User: HybG, a hydrogenase maturation factor from Pseudomonadota, has a site where hydrophobic side chains sit near acidic loops. How can an antibody Fv cover the greasy part while accommodating charges that prefer water?

Target: MCIGIPGKVTAVGRDSLQLATADVGGIAVKINISLIDEDDPQALIGQWVLIHVGFAMSLIDEEAALETLAALENMRTVGSAGAEY

Starting Fv: VH: EVQLLESGGGLVQPGGSLRLSCAASGFTFDFDFASWVRQAPGKGLEWVSSILWDGSHTYYADSVKGRFTISRDNSKNTLYLQMNSLRAEDTAVYYCARVYIGRSPKYSGLIVWGQGTTVTVSS VL: QAVLTQPASLSASPGASASLTCTLRSGLRVGNYYIYWYQQKPGSPPQYLLRYRSDSSKQQGSGVPSRFSGSKDASANAGILLISGLQSEDEADYYCMILHFFQFVFGGGTKLTVL

The two are predicted to dock like this:
């Protein structure tokens, strides 16, 4: 099973372009949110997502996100946006 | 709307090879990812492989890793599955699927399935 | 550990309701996923019924009667397919599925018998 990289959504696209910005370890990363359907994309701001190949795969809560980030440090795969595991 | 048509199934001996194709018609995606899913006789549905829109990433079920290769030709709007070192347990109906990833949220996650093509691996 | 768990069989009477469950393994949260549901009759390919994430994010398959509906039980970490007003033609295998990291993850299926 693939491992996603957690990021916190900081901005969403103005139009239905399905692009957003997430903070991944202090780095701003463009992500596609098309797979996490929202009637109001602005509601994603401040929420955590798992990122894989530039896509948000699912929402996660902050505790799960922080636990995942800690686990990823043990794999020596540093949180670069879009990195595959 | 979009139609998917699989072909290339047939009867093959263990250790043999087959190449499945899945042609799409009537559709233009911004992005999609495509998959093969199979169902052995009397069994449930099993995901086999996926490929991203540009071919940059491929994913395989453990049962087929090293034996099957998924590919796509976007100029022909066609998905392929190269199956090598076939085993009796690979006998199944093979379905292709495409998942829309478009600019409009209302279509995102929509899945189109093919009709299936039958692979029989028997000595 | 199976990613999605469905009971192998379920029986219900004509006219009654059936509630089919699809439980996600520990580590996945049902609230984060669309749950896709498929019906399959003997000798036929699976037919898409619906997908459900929330009451505001759901889709009914074309031509699928409204007596089929989706919901979730968050405390059980499960998606639910509700079939009301059961008819004899509803006797079939039912599969749930999620999209996870560009992979299709299926449950083992539930055989619904309409007595």
């Amino acid at each position: 099973m693939c491992i996603g990289i957690p990021g916190k959504v900081t901005a969403v696209g103005r139009d239905s372009l399905q692009l957003a910005t997430a903070d991944v370890g202090g780095i701003a990363v463009k992500i596609n949110i098309s797979l996490i359907d929202e009637d109001d994309p602005q509601a994603l701001i401040g929420q955590w997502v798992l990122i894989h190949v530039g896509f948000a795969m699912s929402l996660i809560d902050e505790e799960a996100a922080l636990e995942t980030l800690a686990a990823l440090e043990n794999m020596r795969t540093v949180g670069s946006a879009g990195a595959e595991y | 709307e979009v139609q998917l048509l699989e072909s290339g199934g047939g009867l093959v001996q263990p250790g043999g090879s087959l190449r499945l194709s899945c042609a799409a018609s009537g559709f233009t995606f911004d992005f999609d990812f495509a998959s093969w899913v199979r169902q052995a006789p009397g069994k449930g549905l099993e995901w086999v492989s996926s490929i991203l829109w540009d071919g940059s990433h491929t994913y395989y079920a453990d049962s087929v890793k090293g034996r099957f290769t998924i590919s796509r030709d976007n100029s022909k709007n066609t998905l392929y599955l190269q199956m090598n070192s076939l085993r009796a347990e690979d006998t199944a109906v093979y379905y292709c699927a495409r998942v829309y990833i478009g600019r409009s949220p209302k279509y995102s996650g929509l899945i189109v399935w093919g009709q299936g093509t039958t692979v029989t691996v028997s000595s | 550990q199976a990613v999605l768990t469905q009971p192998a069989s379920l029986s219900a009477s004509p006219g009654a309701s059936a509630s089919l469950t699809c439980t996600l393994r520990s580590g996945l949260r049902v609230g984060n996923y669309y749950i896709y549901w498929y019906q399959q009759k003997p000798g036929s390919p699976p037919q898409y019924l619906l997908r459900y994430r929330s009451d505001s994010s759901k889709q009914q398959g074309s031509g699928v009667p409204s007596r089929f509906s989706g919901s979730k039980d968050a405390s059980a970490n499960a998606g639910i397919l509700l079939i009301s007003g059961l008819q004899s033609e509803d006797e079939a295998d039912y599969y749930c599925m999620i999209l996870h990291f560009f992979q299709f993850v299926f449950g083992g299926g539930t055989k619904l018998t309409v007595l």

Model: It has to balance shape against charge. All structures and binding outcomes here come from computation, and none is measured. Binder residues are marked HC (heavy chain) or LC (light chain), and unmarked residues are the target's. Numbering runs sequentially along each chain.

User: The first round is LC N32F, in CDR-L1. The asparagine lies against L59 and hydrogen-bonds to its backbone. Does the change reduce affinity?

Model: No, predicted affinity stays about level, so the start remains the best design so far. The ring touches L59, I60 and D61, perhaps offsetting the lost hydrogen bond.

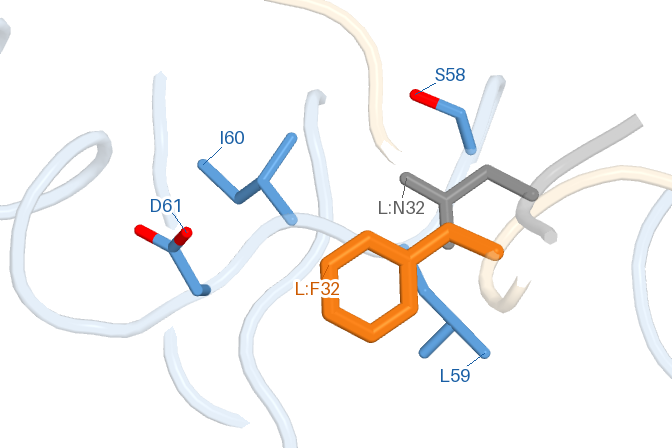
LC N32F, with the old side chain gray, the new one orange, and target S58, L59, I60 and D61 blue. In every panel, a dashed line is a polar contact in that particular model; some don't hold up in repeat predictions, and the text doesn't count them.

User: LC F102, in CDR-L3, nestles among L35, H52, V53, F55 and M57. Would LC F102V make a stronger or weaker candidate?

Model: Weaker, the model suggests. No reliable pose emerges, but valine is probably too small to cover that patch.

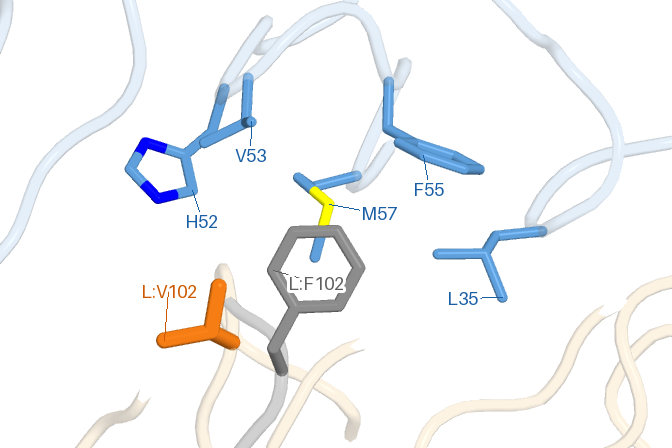
LC F102V with target L35, H52, V53, F55 and M57.

User: LC Y33, in CDR-L1, only grazes S58. Hypothetically, would LC Y33E make binding worse or better?

Model: Better, by prediction, and it carries forward. Glutamate also just grazes S58, so direct contact doesn't explain the gain. LC N32 trades its hydrogen bond to L59 for one to D61, and LC R53 meets I36, suggesting a small repositioning.

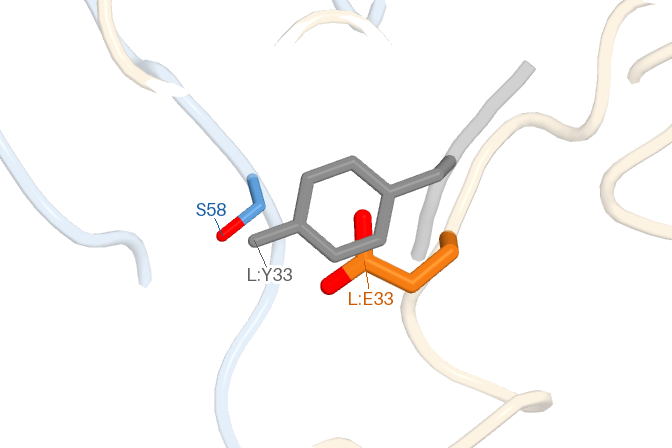
LC Y33E beside target S58.

User: HC L52, in CDR-H2, brushes V53, while LC F102 covers its hydrophobic patch. Before I order HC L52N with LC F102V, does the pair hurt binding?

Model: Yes, predicted binding suffers badly, with no dependable pose. Losing the ring probably contributes, though the HC change's share isn't isolated.

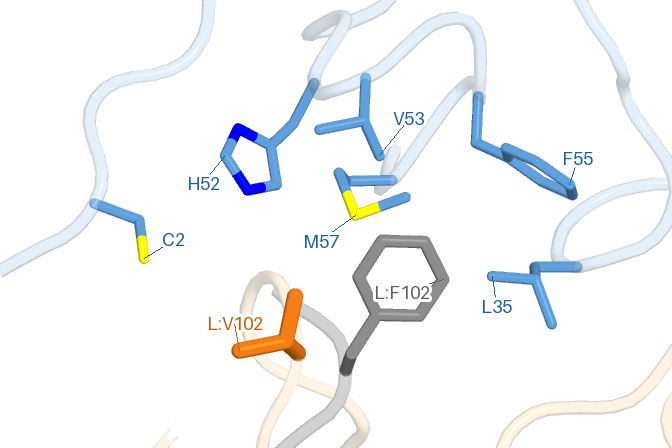
LC F102V laid onto the earlier pose, near target H52, V53, F55 and M57.

User: LC R51, in the framework, has no steady target contact. Does LC R51Y reduce affinity?

Model: Yes, predicted affinity falls sharply, and the variant's placement is uncertain. The contacts don't explain this, though positive charge near D37 and E38 may matter.

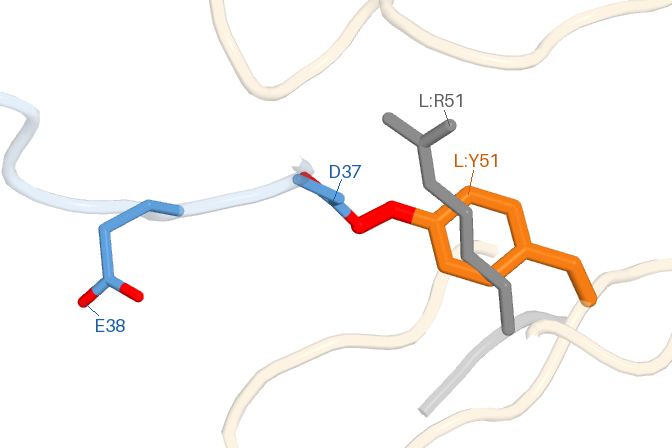
LC R51Y near target D37 and E38.

User: LC R53, in CDR-L2, rests on I36 and L59 and hydrogen-bonds to the I36 backbone. Would LC R53I be stronger or weaker?

Model: Much weaker in the model, which settles on no pose. Isoleucine is greasy but presumably lacks the necessary reach and hydrogen-bond donors.

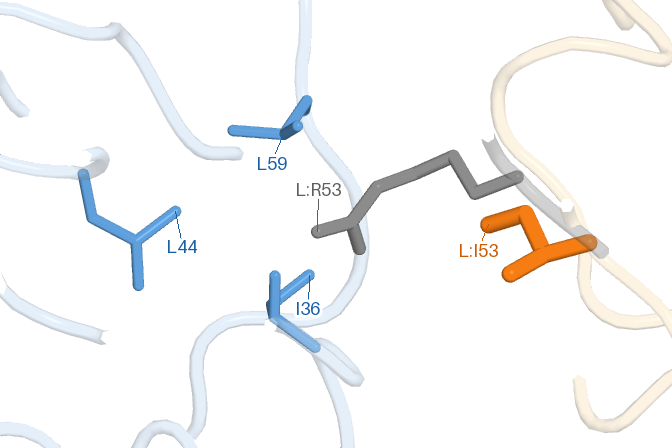
LC R53I with target I36, L44 and L59.

User: LC K58, in the same loop, skims D39. Would LC K58L make binding worse or better?

Model: Neither, as computed, so lysine stays. Leucine finds no lasting partner. LC R53 lets go of I36 while LC Y34 and LC R51 meet D37, shifts that may cancel out.

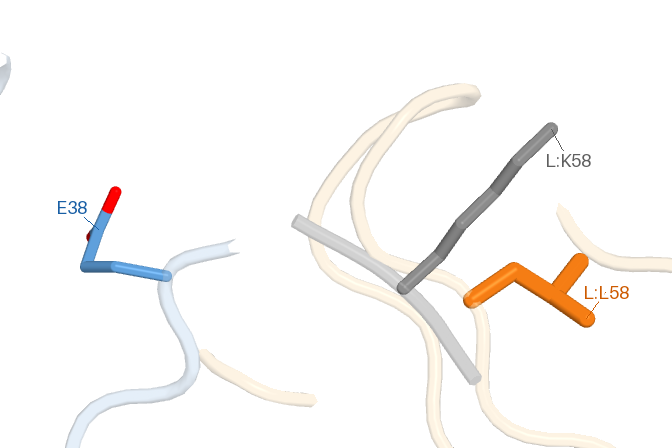
LC K58L near target E38.

User: LC F102K replaces the ring touching L35, H52, V53, F55 and M57. Before it goes on the order sheet, does it hurt binding?

Model: Yes, binding is predicted to suffer greatly. No trustworthy pose results, and burying a charge among mostly nonpolar residues is probably costly.

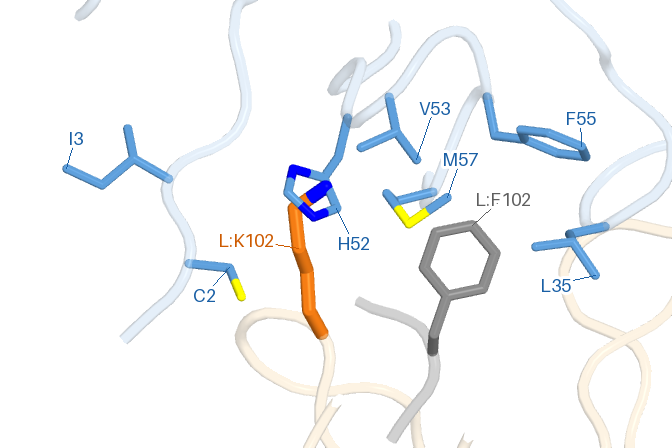
LC F102K laid onto the earlier pose, near target L35, H52, V53, F55 and M57.

User: Does LC R53W, replacing the arginine against I36 and L59, reduce affinity?

Model: Yes, modelled affinity drops steeply, with no clear pose. Since isoleucine also fares badly, hydrophobic bulk seems a poor substitute for a flexible, charged hydrogen-bond donor.

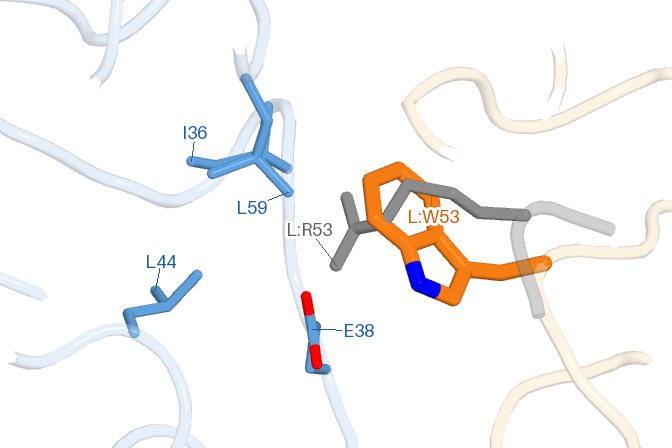
LC R53W with target I36, E38, L44 and L59.

User: HC G102, in CDR-H3, hydrogen-bonds through its backbone to S34. Would HC G102V be a stronger or weaker candidate?

Model: Neither; it is predicted to be equivalent and isn't kept. Valine only brushes Q18 and S34, so that bond may contribute little.

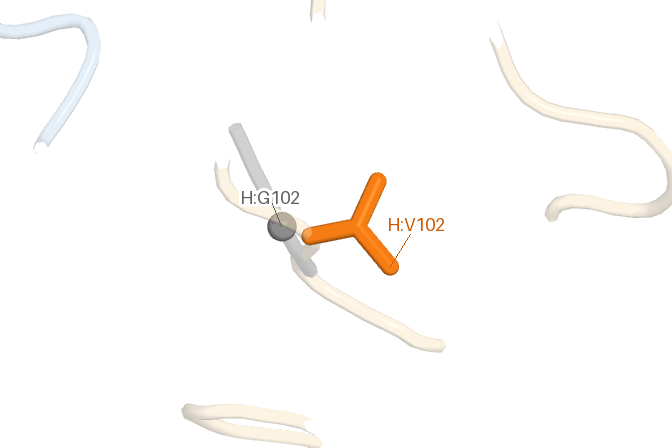
HC G102V, with no target residue close enough to draw.

User: HC G109, also in CDR-H3, lightly touches S34. Would HC G109S make binding worse or better?

Model: Far better, by prediction, and it joins the best design so far. Serine still hardly touches S34, but hydrogen bonds appear from LC Y34 to D37, LC R53 to the D37 backbone, and LC S56 to E38. Being less flexible than glycine, serine may steady its loop and help seat the neighbouring light chain.

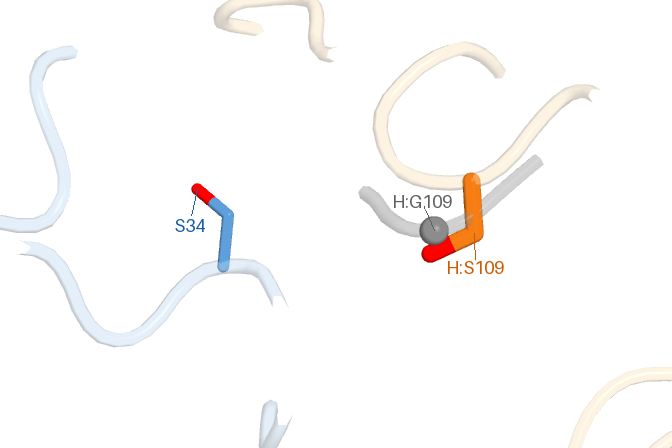
HC G109S beside target S34.

User: LC L99, in CDR-L3, just reaches M57. Before I order LC L99A, does it hurt binding?

Model: Yes, expected binding suffers heavily. Alanine makes no steady contact, and although LC F102 gains L35, the hydrogen bonds from LC N32 to D61 and LC Y34 to D37 disappear. Leucine may support the surrounding loops.

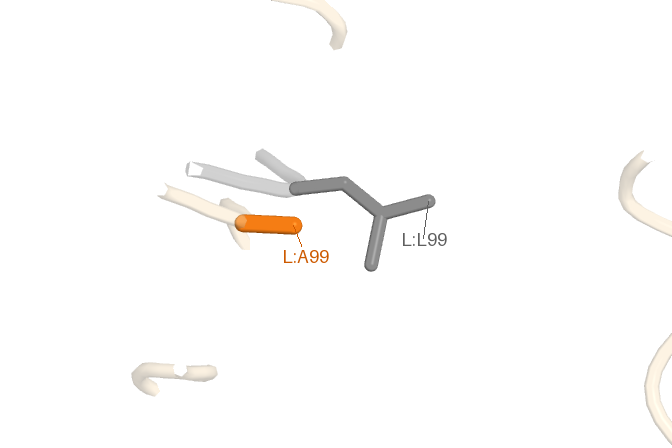
LC L99A, with no target residue near enough to show.

User: HC I101, in CDR-H3, leans on F55, and LC F102 on H52, V53, F55 and M57. Does HC I101L with LC F102S reduce affinity?

Model: Yes, predicted affinity is far lower, and the pose is unresolved. Earlier rounds make the lost ring the likely cause, but this one can't separate the changes.

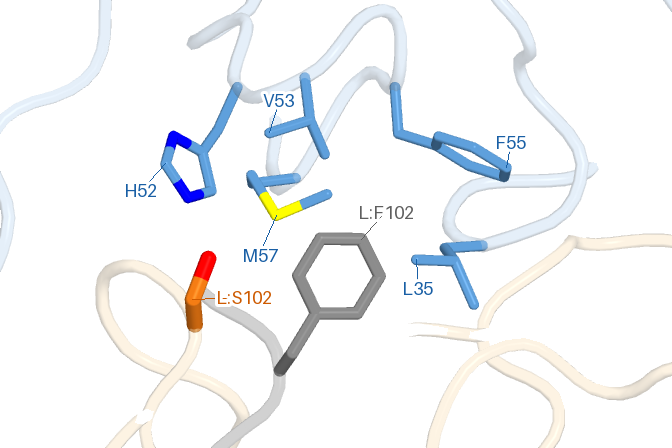
LC F102S laid onto the earlier pose, with target L35, H52, V53, F55 and M57.

User: Would LC F102R, replacing that same ring on H52, V53, F55 and M57, be stronger or weaker?

Model: Far weaker, as modelled, without a convincing pose. Arginine is large, but its charge probably suits this patch no better than lysine's.

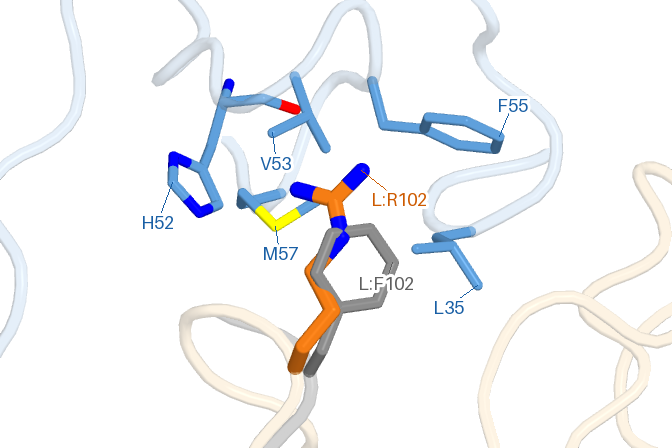
LC F102R laid onto the earlier pose, with target L35, H52, V53, F55 and M57.

User: LC N32 now touches L59 and I60 and hydrogen-bonds to D61. Hypothetically, would LC N32E bind worse or better?

Model: Much worse, the model predicts. Glutamate keeps both packing contacts and bonds to the D61 backbone, but sits close to that residue's negative charge, making repulsion likely. LC Y34 also loses its bond to D37, and LC R53 its hold on I36.

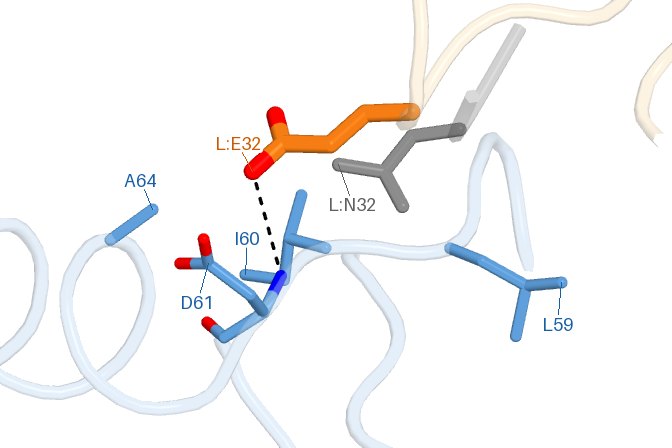
LC N32E with target L59, I60, D61 and A64.

User: LC N32G removes that side chain from L59, I60 and D61 altogether. Before I order it, does it hurt binding?

Model: No, it is predicted to be essentially neutral, and asparagine stays. Glycine bonds backbone to backbone with L59, and LC R29 gains a salt bridge to E67, while CDR-L2 loses bonds to D37 and E38. This position seems more sensitive to charge than size.

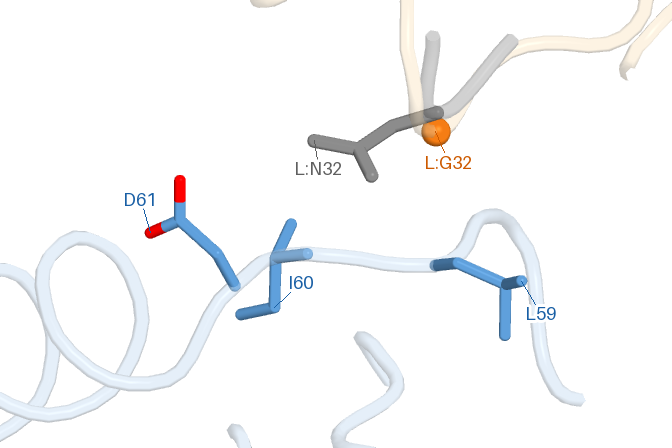
LC N32G with target L59, I60 and D61.

User: HC I101 touches F55, while LC G31, in CDR-L1, has no stable contact. Does HC I101L with LC G31R reduce affinity?

Model: No, it raises predicted affinity, and both carry forward. Leucine contacts L35 and F55, arginine forms a salt bridge with D61, and HC F31 now meets F55. Better packing, charge pairing or both could be responsible.

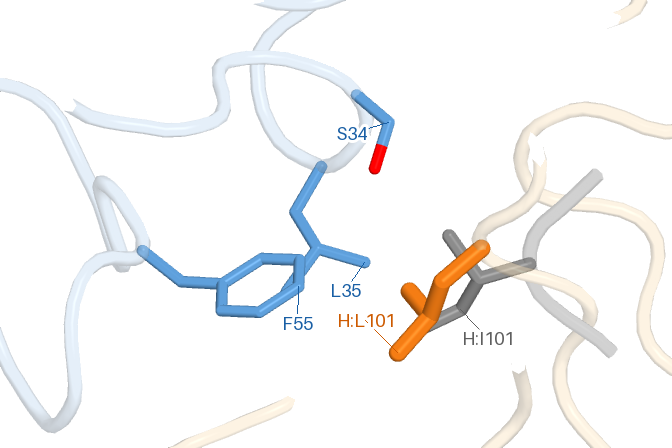
HC I101L with target S34, L35 and F55.

User: LC Y34 hydrogen-bonds to D37, and LC R51 now forms a salt bridge with it. Would LC Y34W with LC R51K be stronger or weaker?

Model: Far weaker, by prediction. Tryptophan lies against I36 and D37 and bonds to the D37 backbone, while lysine scarcely reaches D37. LC R53 also loses contacts with that loop. A looser grip on the carboxylate is a plausible cause, though neither change is tested alone.

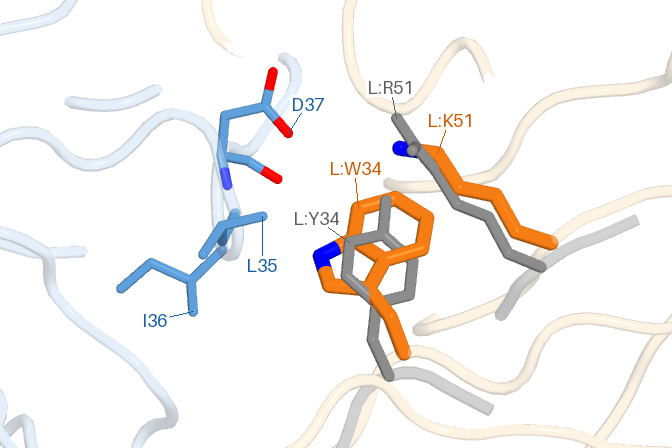
LC Y34W and LC R51K with target L35, I36 and D37.

User: Which design is best overall?

Model: The one combining LC Y33E, HC G109S, HC I101L and LC G31R. It is predicted to bind far better than the start, with a confidently modelled interface.

Its sequence: VH: EVQLLESGGGLVQPGGSLRLSCAASGFTFDFDFASWVRQAPGKGLEWVSSILWDGSHTYYADSVKGRFTISRDNSKNTLYLQMNSLRAEDTAVYYCARVYLGRSPKYSSLIVWGQGTTVTVSS VL: QAVLTQPASLSASPGASASLTCTLRSGLRVRNEYIYWYQQKPGSPPQYLLRYRSDSSKQQGSGVPSRFSGSKDASANAGILLISGLQSEDEADYYCMILHFFQFVFGGGTKLTVL

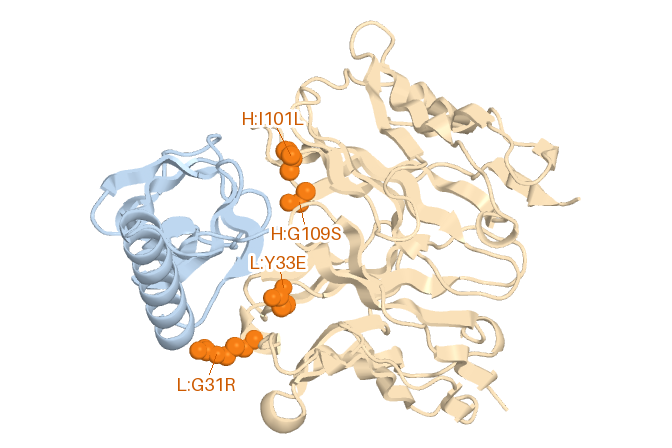
The final complex, with the target pale blue, the binder pale orange and side chains that differ from the start as orange spheres.

User: What does this target want from a binder?

Model: The predictions favor a hydrophobic centre with polar and positive partners for the acidic loops. Phenylalanine at LC 102 covers H52, V53, F55 and M57, and outperforms every smaller or charged replacement tried. LC F101, HC F31, HC W53 and HC L101 extend the packing, though their individual contributions are untested.

Along I36 to E38, the predictions favor arginines at LC 51 and LC 53, with hydrogen bonds from LC Y34 and LC S56. D61 is met by LC R29, LC R31 and LC N32. Glutamate at LC 33, leucine at LC 99 and serine at HC 109 are also preferred despite little direct contact, possibly because they position the loops.

The predictions argue against shrinking or charging LC F102, trimming LC L99, swapping LC R51 or LC R53 for aromatic or greasy residues, and placing an acid at LC 32 beside D61.